The starting design was a 119-residue nanobody (VHH), modelled against small ribosomal subunit protein eS24 from Sulfolobaceae.

Target sequence: MESQAKVKISDKAEGIIERDMQNSVIGRREISLKVYHMGSGTPSRKDIIKAIIQALGSQENLVVVRKISTSYGAGISNVKLHIYKSREILEKVEPKYLLDRDAGTKQKKGGSKGGQGAKG

Starting design: QLQLVESGGGLVQPGGSLRLSCEASGFTSIPKNRYWYRQAPGKQRELVAFIVSGGLTGYADSVKGRFTISRDNAKNTVYLQMNSLRPEDTAIYYCVTEYEENGDNEEYWGKGTPVTVSS

In silico complex, binder last:
């Protein structure tokens, strides 16, 4: 049996990677993740992205969460996500509303050495 | 009702050509991303070619130079021209379309069209 990778989403949510396929034609990794979150609500996209980056070593701007499907009352969510090799391909293939939803805040002023006079 | 109907498959000799077609119906706008996948007996399904709405195309290394994906938006149809066919191209070919509506982006799959390349 091929072992399924476990991914800690939060203190109360654990994910199991059910499908992990490399799509070399597009240049992306396609992941299906089942998240068990009994006693807590549906995991946020941010929490899922952070957990996947920690587990698999990618970058936030290369990850797109395609869909989160939660069973009412079951505490189980099915997550489909893609991890791209490059941002350029990601932006050409993925629908723009997903890009606006999941990213964009990292390019705000906080990512620069802006701030005048301050060291650092 | 959203439907994808593949056609153009069949039995062909090595070195021959086939043109697969996939007509989309029931969509309220032209689908953005179109794909051809294939699955050979006993093997995992693989992406063969894709075309996005902006015109970018891509191909699996095993078919580059032999297969060409194209689309006719007036007919809401995507094509796969398959030339210089080889026995290893034998598979069921699936048309797949991504469609975005109201924040939902779903993959729609055709039922497949079989292609057999055999002497």

Every structure and binding outcome here was computed, and none was measured. Residues are numbered sequentially along each chain, not by an antibody scheme.

The binder's Leu47 (framework) and Phe50 (CDR2) rested on target loop residues Val25 and Ile26. Its Val52 and Leu56 (CDR2) met Val93 and Lys92, respectively, in a target helix, while Asn33 (CDR1) hydrogen-bonded to the Val93 backbone. In CDR3, Glu98 and Glu106 formed salt bridges with Arg66 and Lys67 on a target strand, and Glu100 and Asn105 touched target Tyr97.

## Mutant 1: positions 33 and 50

The binder received serine in place of Asn33, which had bonded to the target's Val93 backbone, and isoleucine in place of Phe50, which had covered target Val25 and Ile26. Predicted affinity fell sharply, and no reliable pose emerged. Either smaller side chain might have fallen short of its partners.

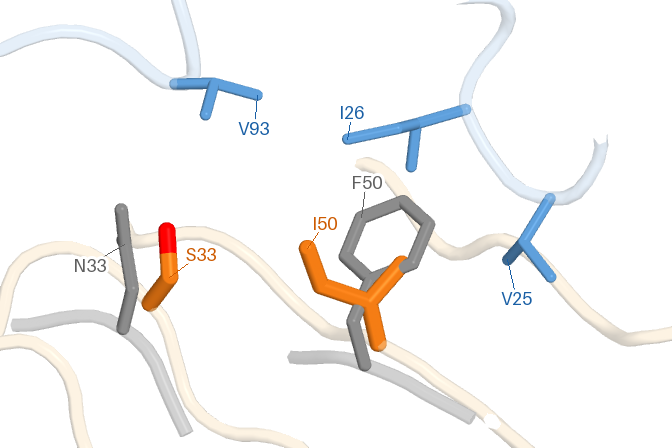
Serine in place of Asn33 and isoleucine in place of Phe50, with old side chains gray, new ones orange and target Val25, Ile26 and Val93 blue. Each close-up shows one of several predicted models, with close polar atoms joined by dashes; the discussion ignores those that don't recur across predictions.

## Mutant 2: position 33

Tyrosine in place of Asn33 altered only the CDR1 partner of the target's Val93 backbone. This was predicted to be strongly deleterious. The binder could not be placed confidently, perhaps because a bulky ring could not reproduce the amide's close hydrogen bond.

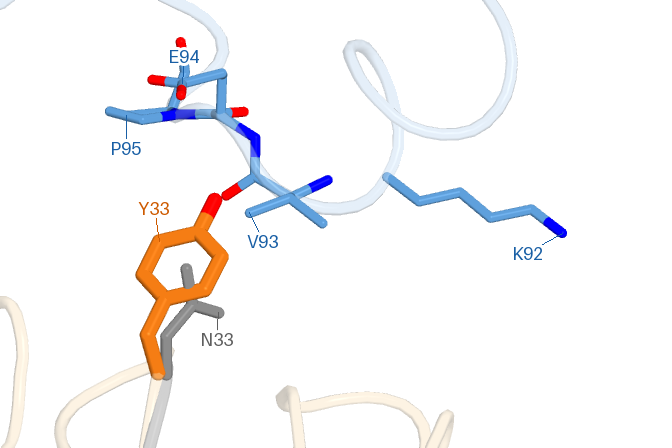
Tyrosine in place of Asn33, overlaid on the earlier pose beside target Lys92 to Pro95.

## Mutant 3: position 105

CDR3 carried tyrosine in place of Asn105, whose backbone had bonded to target Tyr97. The change was predicted to be neutral and was not kept. The ring lay against target Arg66, Pro95 and Leu98, and this packing may simply have offset the lost hydrogen bond.

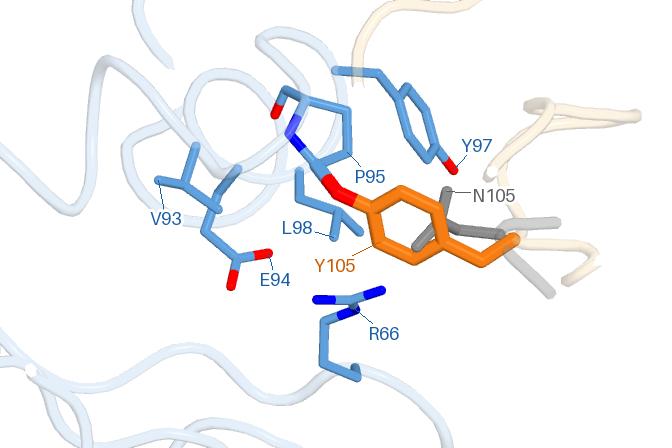
Tyrosine in place of Asn105, with target Arg66, Pro95, Tyr97 and Leu98.

## Mutant 4: positions 59 and 105

Methionine in place of Tyr59, a CDR2 residue that grazed target Val25, accompanied tryptophan in place of Asn105, the partner of target Tyr97. By the model, this mutant was less likely to bind. Its pose was uncertain, and neither change could be singled out.

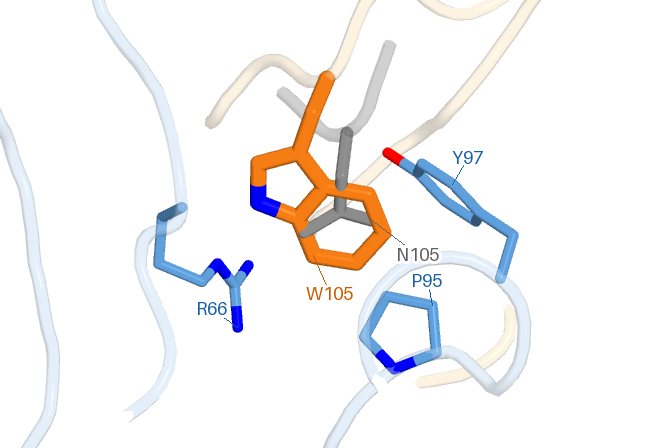
Tryptophan in place of Asn105, overlaid on the earlier pose near target Arg66, Pro95 and Tyr97.

## Mutant 5: position 98

This mutant had valine in place of Glu98, the CDR3 residue paired with target Arg66. Predicted affinity fell steeply, leaving no dependable pose. The arginine probably needed a countercharge, which valine could not supply.

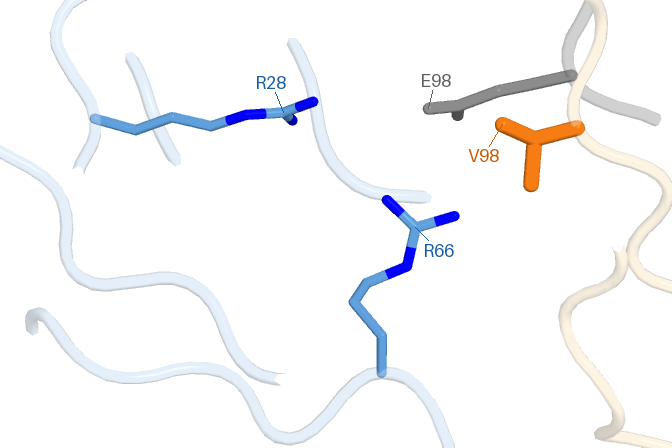
Valine in place of Glu98, with target Arg28 and Arg66.

## Mutant 6: positions 35 and 58

The changes were phenylalanine in place of Tyr35 (CDR1), which had brushed target Ile26, Arg28 and Val93, and tyrosine in place of Gly58 (CDR2), which had brushed target Val25. Together they were predicted to be highly deleterious. Without a credible pose, the effects of the lost hydroxyl and the added ring remained unclear.

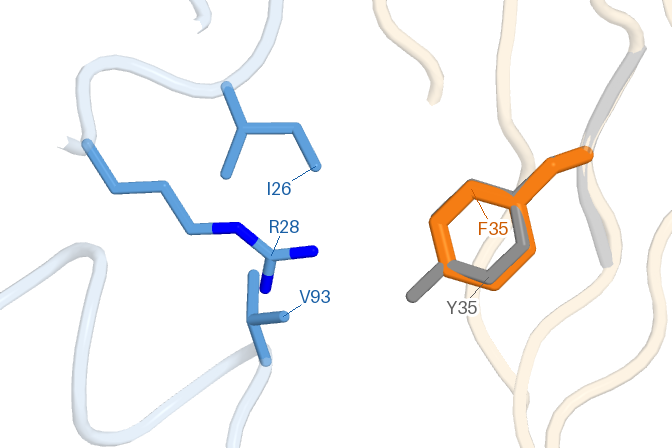
Phenylalanine in place of Tyr35, overlaid on the earlier pose near target Ile26, Arg28 and Val93.

## Mutant 7: position 50

Threonine stood in place of Phe50, opposite target Val25 and Ile26. The model judged binding far less likely and gave no convincing pose. A small, polar side chain presumably covered this hydrophobic loop poorly.

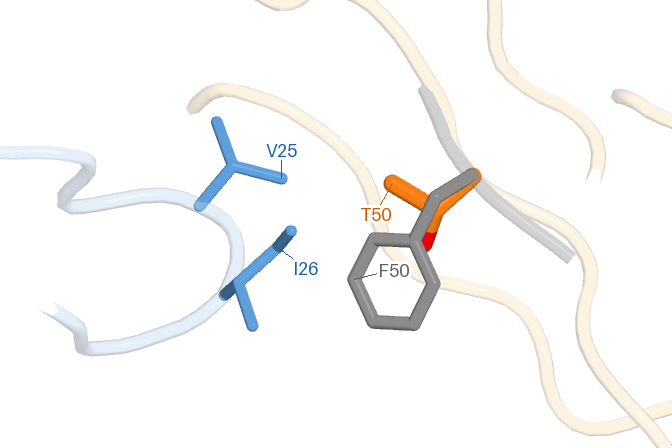
Threonine in place of Phe50, overlaid on the earlier pose beside target Val25 and Ile26.

## Mutant 8: positions 35 and 50

Arginine in place of Tyr35, which had lightly touched target Ile26, Arg28 and Val93, came with alanine in place of Phe50, over target Val25 and Ile26. A large fall in predicted affinity followed, and the pose was unresolved. Lost hydrophobic packing, repulsion from target Arg28, or both could have contributed.

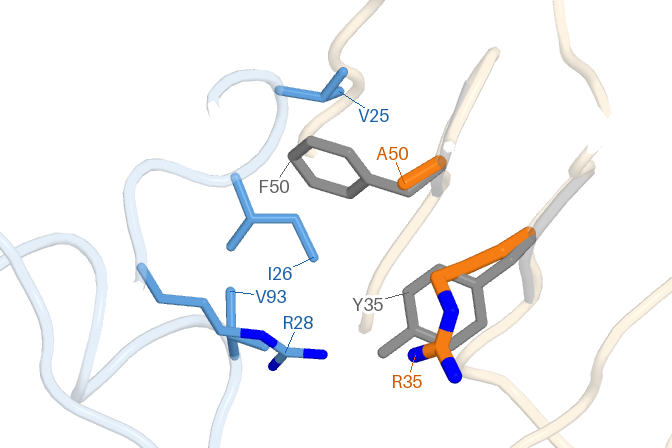
Arginine in place of Tyr35 and alanine in place of Phe50, overlaid on the earlier pose with target Val25, Ile26, Arg28 and Val93.

## Mutant 9: position 52

CDR2 took aspartate in place of Val52, which had leaned on target Val93. The change was predicted to be severely deleterious. No trustworthy complex emerged, possibly because burying a carboxylate against valine stripped away its water without offering a polar partner.

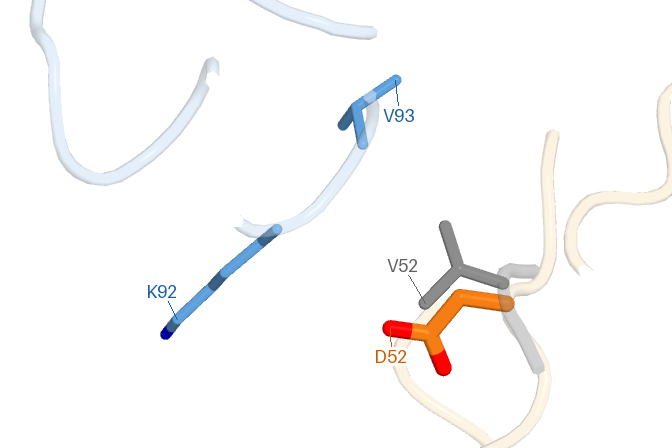
Aspartate in place of Val52, with target Lys92 and Val93.

## Mutant 10: positions 105 and 106

Glutamate in place of Asn105 and alanine in place of Glu106 altered the CDR3 partners of target Tyr97 and Lys67, respectively. Predicted affinity rose, and this mutant replaced the starting design as the best design so far.

Glu105 formed a salt bridge and a backbone-to-backbone hydrogen bond with target Arg66, bonded to target Tyr97 through both backbone and side chain, and packed against those residues and Pro95. Ala106 made no lasting contact, while binder Asp104 gained a salt bridge to target Arg45 and a bond to the Ile68 backbone. Moving the charge may have seated the loop better, although neither change was tested alone.

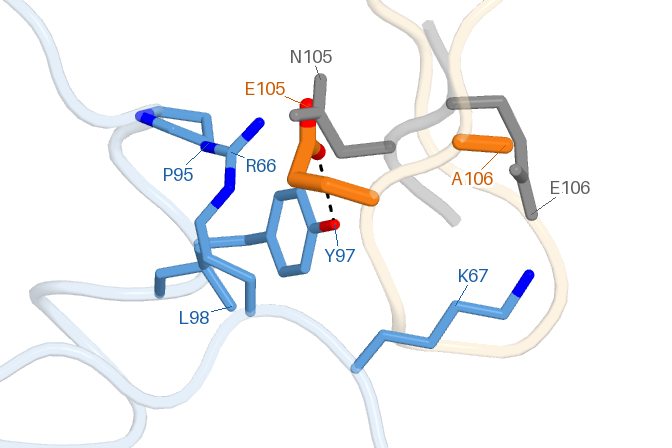
Glutamate in place of Asn105 and alanine in place of Glu106, with target Arg66, Lys67, Pro95 and Tyr97.

## Mutant 11: position 104

Tryptophan went in place of Asp104, which had engaged target Arg45, Lys67, Ile68 and Tyr97. The change was predicted to be beneficial and was carried forward. Trp104 lay along the target strand from Val65 to Ile68 and kept the backbone bond to Tyr97. Broad packing by the indole apparently outweighed the aspartate's salt bridge and side-chain hydrogen bond.

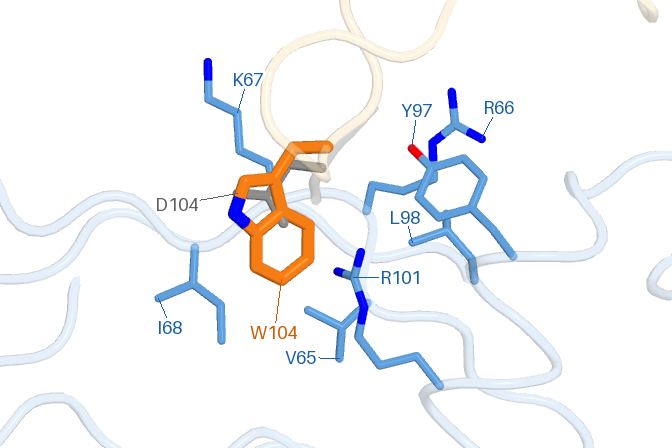
Tryptophan in place of Asp104, with target Val65 to Ile68, Tyr97 and Arg101.

## Mutant 12: positions 50 and 98

Methionine in place of Phe50, over target Val25 and Ile26, was combined with lysine in place of Glu98, the partner of target Arg66. Predicted affinity fell below that of the best design so far.

Met50 kept the loop contacts, but Lys98 sat near the target's positive Arg28. The pose shifted: binder Asn33 and Val52 moved from target Val93 to Lys92, and binder Glu100 left target Tyr97. Charge repulsion was a plausible cause, though methionine may have contributed.

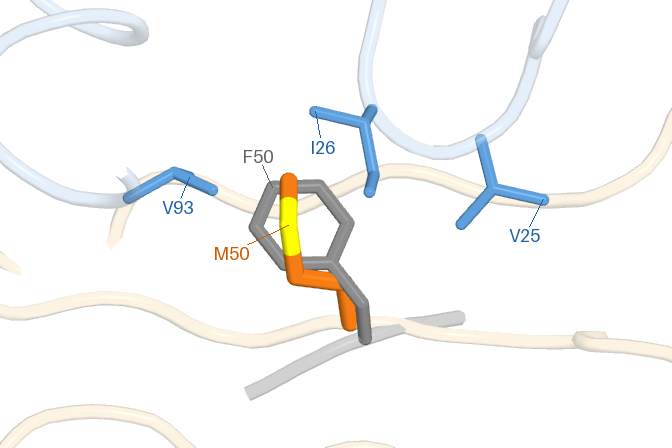
Methionine in place of Phe50, with target Val25, Ile26 and Val93.

## Mutant 13: positions 50 and 59

CDR2 had tryptophan in place of Phe50, which had covered target Val25 and Ile26, and histidine in place of Tyr59, which had skimmed Val25. By the model, binding became much less likely, with no reliable pose. The larger ring may have fitted badly, but its effect was not isolated.

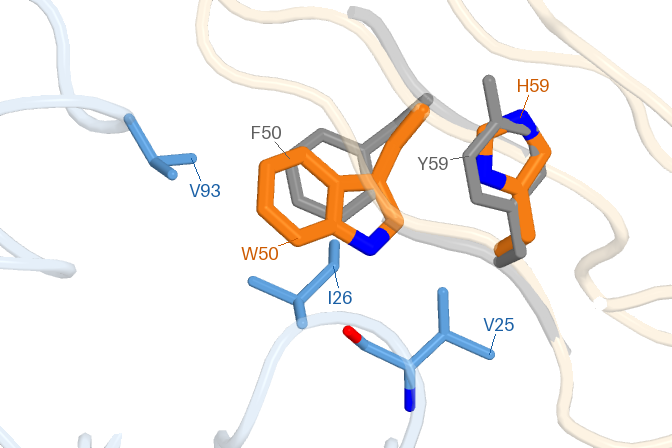
Tryptophan in place of Phe50 and histidine in place of Tyr59, overlaid on the earlier pose with target Val25, Ile26 and Val93.

## Mutant 14: position 103

Arginine was introduced in place of Gly103, a CDR3 residue whose backbone had bonded to target Arg101. Predicted affinity fell markedly. Arg103 only grazed target Tyr97, the pose shifted, and binder Trp104 lost its packing on target Val65, Arg66 and Lys67. The loop may have needed glycine's flexibility, or the added positive charge may have been repelled.

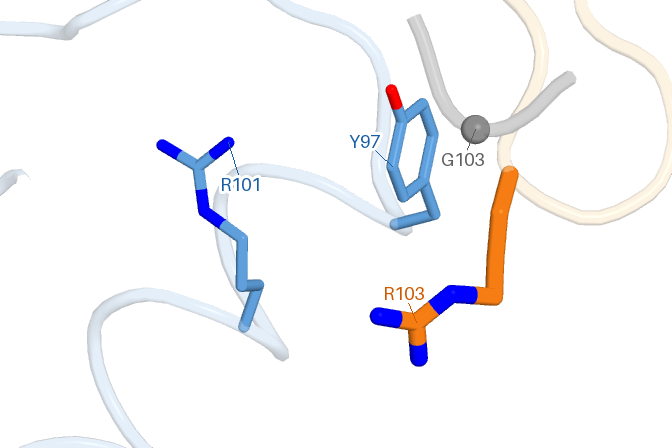
Arginine in place of Gly103, with target Tyr97 and Arg101.

## Mutant 15: position 105

This mutant carried leucine in place of Glu105, which had touched target Arg66 and Pro95 and hydrogen-bonded to Tyr97. It was predicted to be strongly deleterious. Leucine retained the Arg66 and Pro95 packing and the backbone bond, but lost the side-chain bond and packing with Tyr97. Binder Trp104 also lost its hold on target Val65 to Lys67, suggesting that glutamate's polar contacts had helped position its neighbor.

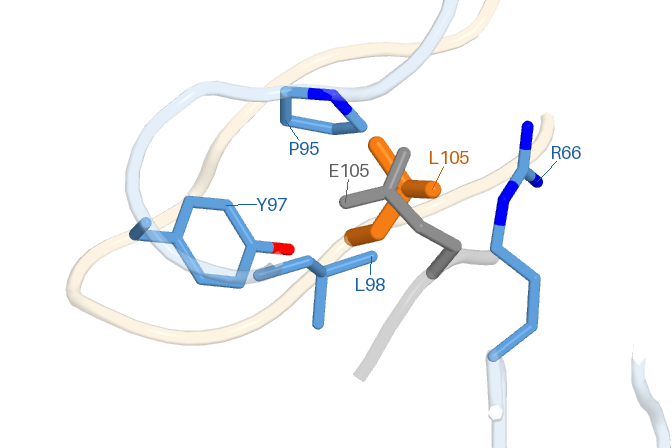
Leucine in place of Glu105, with target Arg66, Pro95, Tyr97 and Leu98.

## Mutant 16: position 54

CDR2 received asparagine in place of Gly54, which had made no persistent contact. The model found this mutant more likely to bind, and it became the best design so far. Asn54 hydrogen-bonded to the target's Lys92 backbone, while binder Lys32 now packed against target Glu94 and bonded to its backbone. The amide probably added an anchor beside the existing helix contacts.

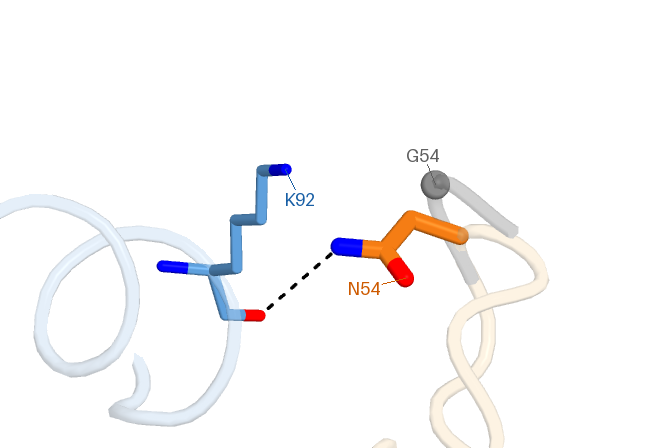
Asparagine in place of Gly54, with target Lys92.

## Mutant 17: position 103

Arginine in place of Gly103, the backbone partner of target Arg101, was tried with Asn54 now present. Predicted affinity fell sharply, and this time the binder had no well-defined pose. The CDR2 change apparently could not compensate for disturbing CDR3.

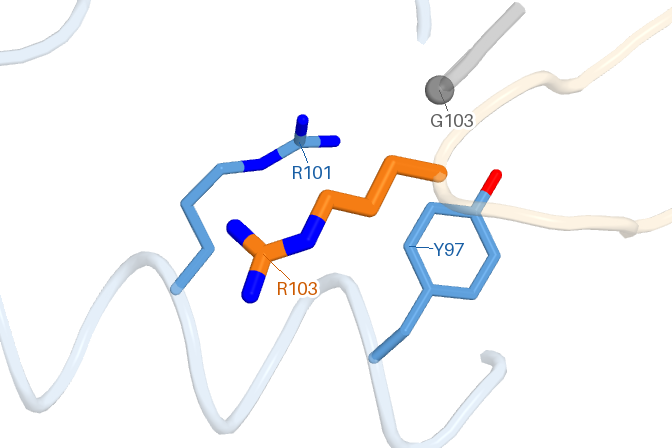
Arginine in place of Gly103, overlaid on the earlier pose near target Tyr97 and Arg101.

## Mutant 18: position 107

Aspartate in place of Glu107 shortened a CDR3 side chain that had no stable contact with the target. The change was predicted to be highly deleterious, and the pose became uncertain. The contacts did not explain this result.

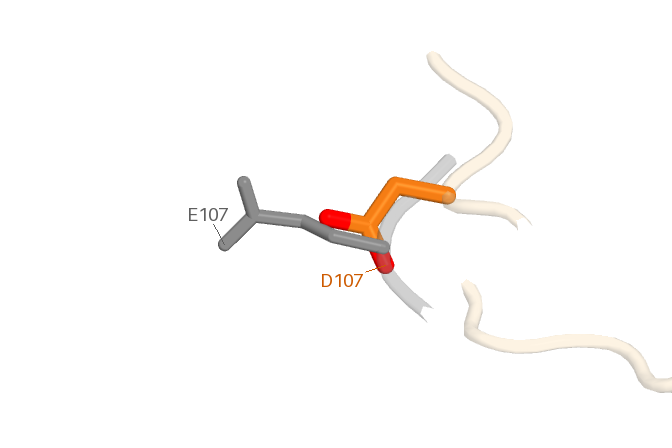
Aspartate in place of Glu107, with no target residue near enough to draw.

## Mutant 19: position 58

Phenylalanine went in place of Gly58, which had only just reached target Val25. Predicted affinity was essentially unchanged, and the change was not kept. The ring met target Val25, Ile26, Ile89 and Val93, binder Tyr35 bonded to target Arg28, and binder Phe50 exchanged target Val25 for Val93. However, binder Asn54 lost its bond to target Lys92 and Glu105 its salt bridge to target Arg66, so gains and losses may have cancelled.

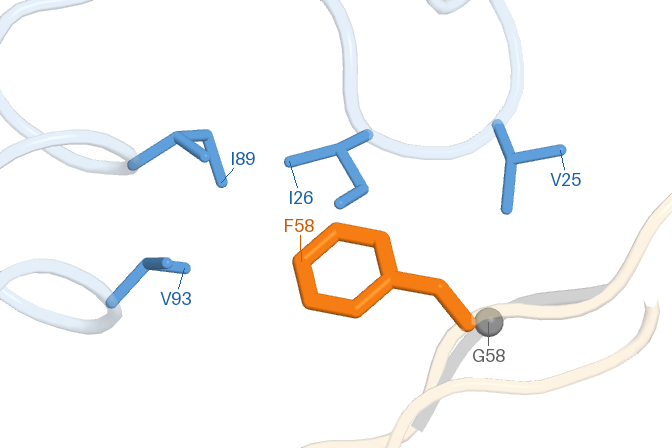
Phenylalanine in place of Gly58, with target Val25, Ile26, Ile89 and Val93.

## The final design and the target's preferences

Mutant 16 was the best design overall, with predicted affinity far above the start and a confidently modelled interface. It carried asparagine in place of Gly54, tryptophan in place of Asp104, glutamate in place of Asn105 and alanine in place of Glu106.

Final design: QLQLVESGGGLVQPGGSLRLSCEASGFTSIPKNRYWYRQAPGKQRELVAFIVSNGLTGYADSVKGRFTISRDNAKNTVYLQMNSLRPEDTAIYYCVTEYEENGWEAEYWGKGTPVTVSS

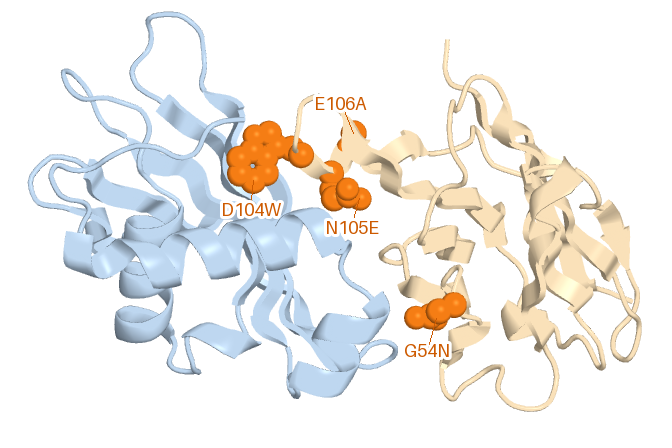
The whole final complex, with the target pale blue, the binder pale orange and side chains that differ from the start as orange spheres.

The predictions favored a CDR3 that met the target's basic surface with well-placed acids and a large aromatic ring. Binder Glu98 paired with target Arg28 and Arg66, and Glu105 linked target Arg66 and Tyr97. Binder Trp104 covered the target strand from Val65 to Ile68 and reached Arg45 and Arg101, with glycine preferred beside it at position 103.

Elsewhere, they favored hydrophobic cover for target Val25 and Ile26, supplied by binder Phe50 alongside Leu47. Small amides at binder positions 33 and 54 suited the target backbone at Val93 and Lys92, with further backbone bonds from binder Lys32.

The model disfavored a small polar residue at binder position 50, a bulky ring at 33, an acid at 52, arginine at 103 and loss of the acid at 98 or 105. Even shortening Glu107 was costly, for no visible reason. Extra aromatic packing at 58 or 105 brought no predicted gain when polar contacts were lost in exchange.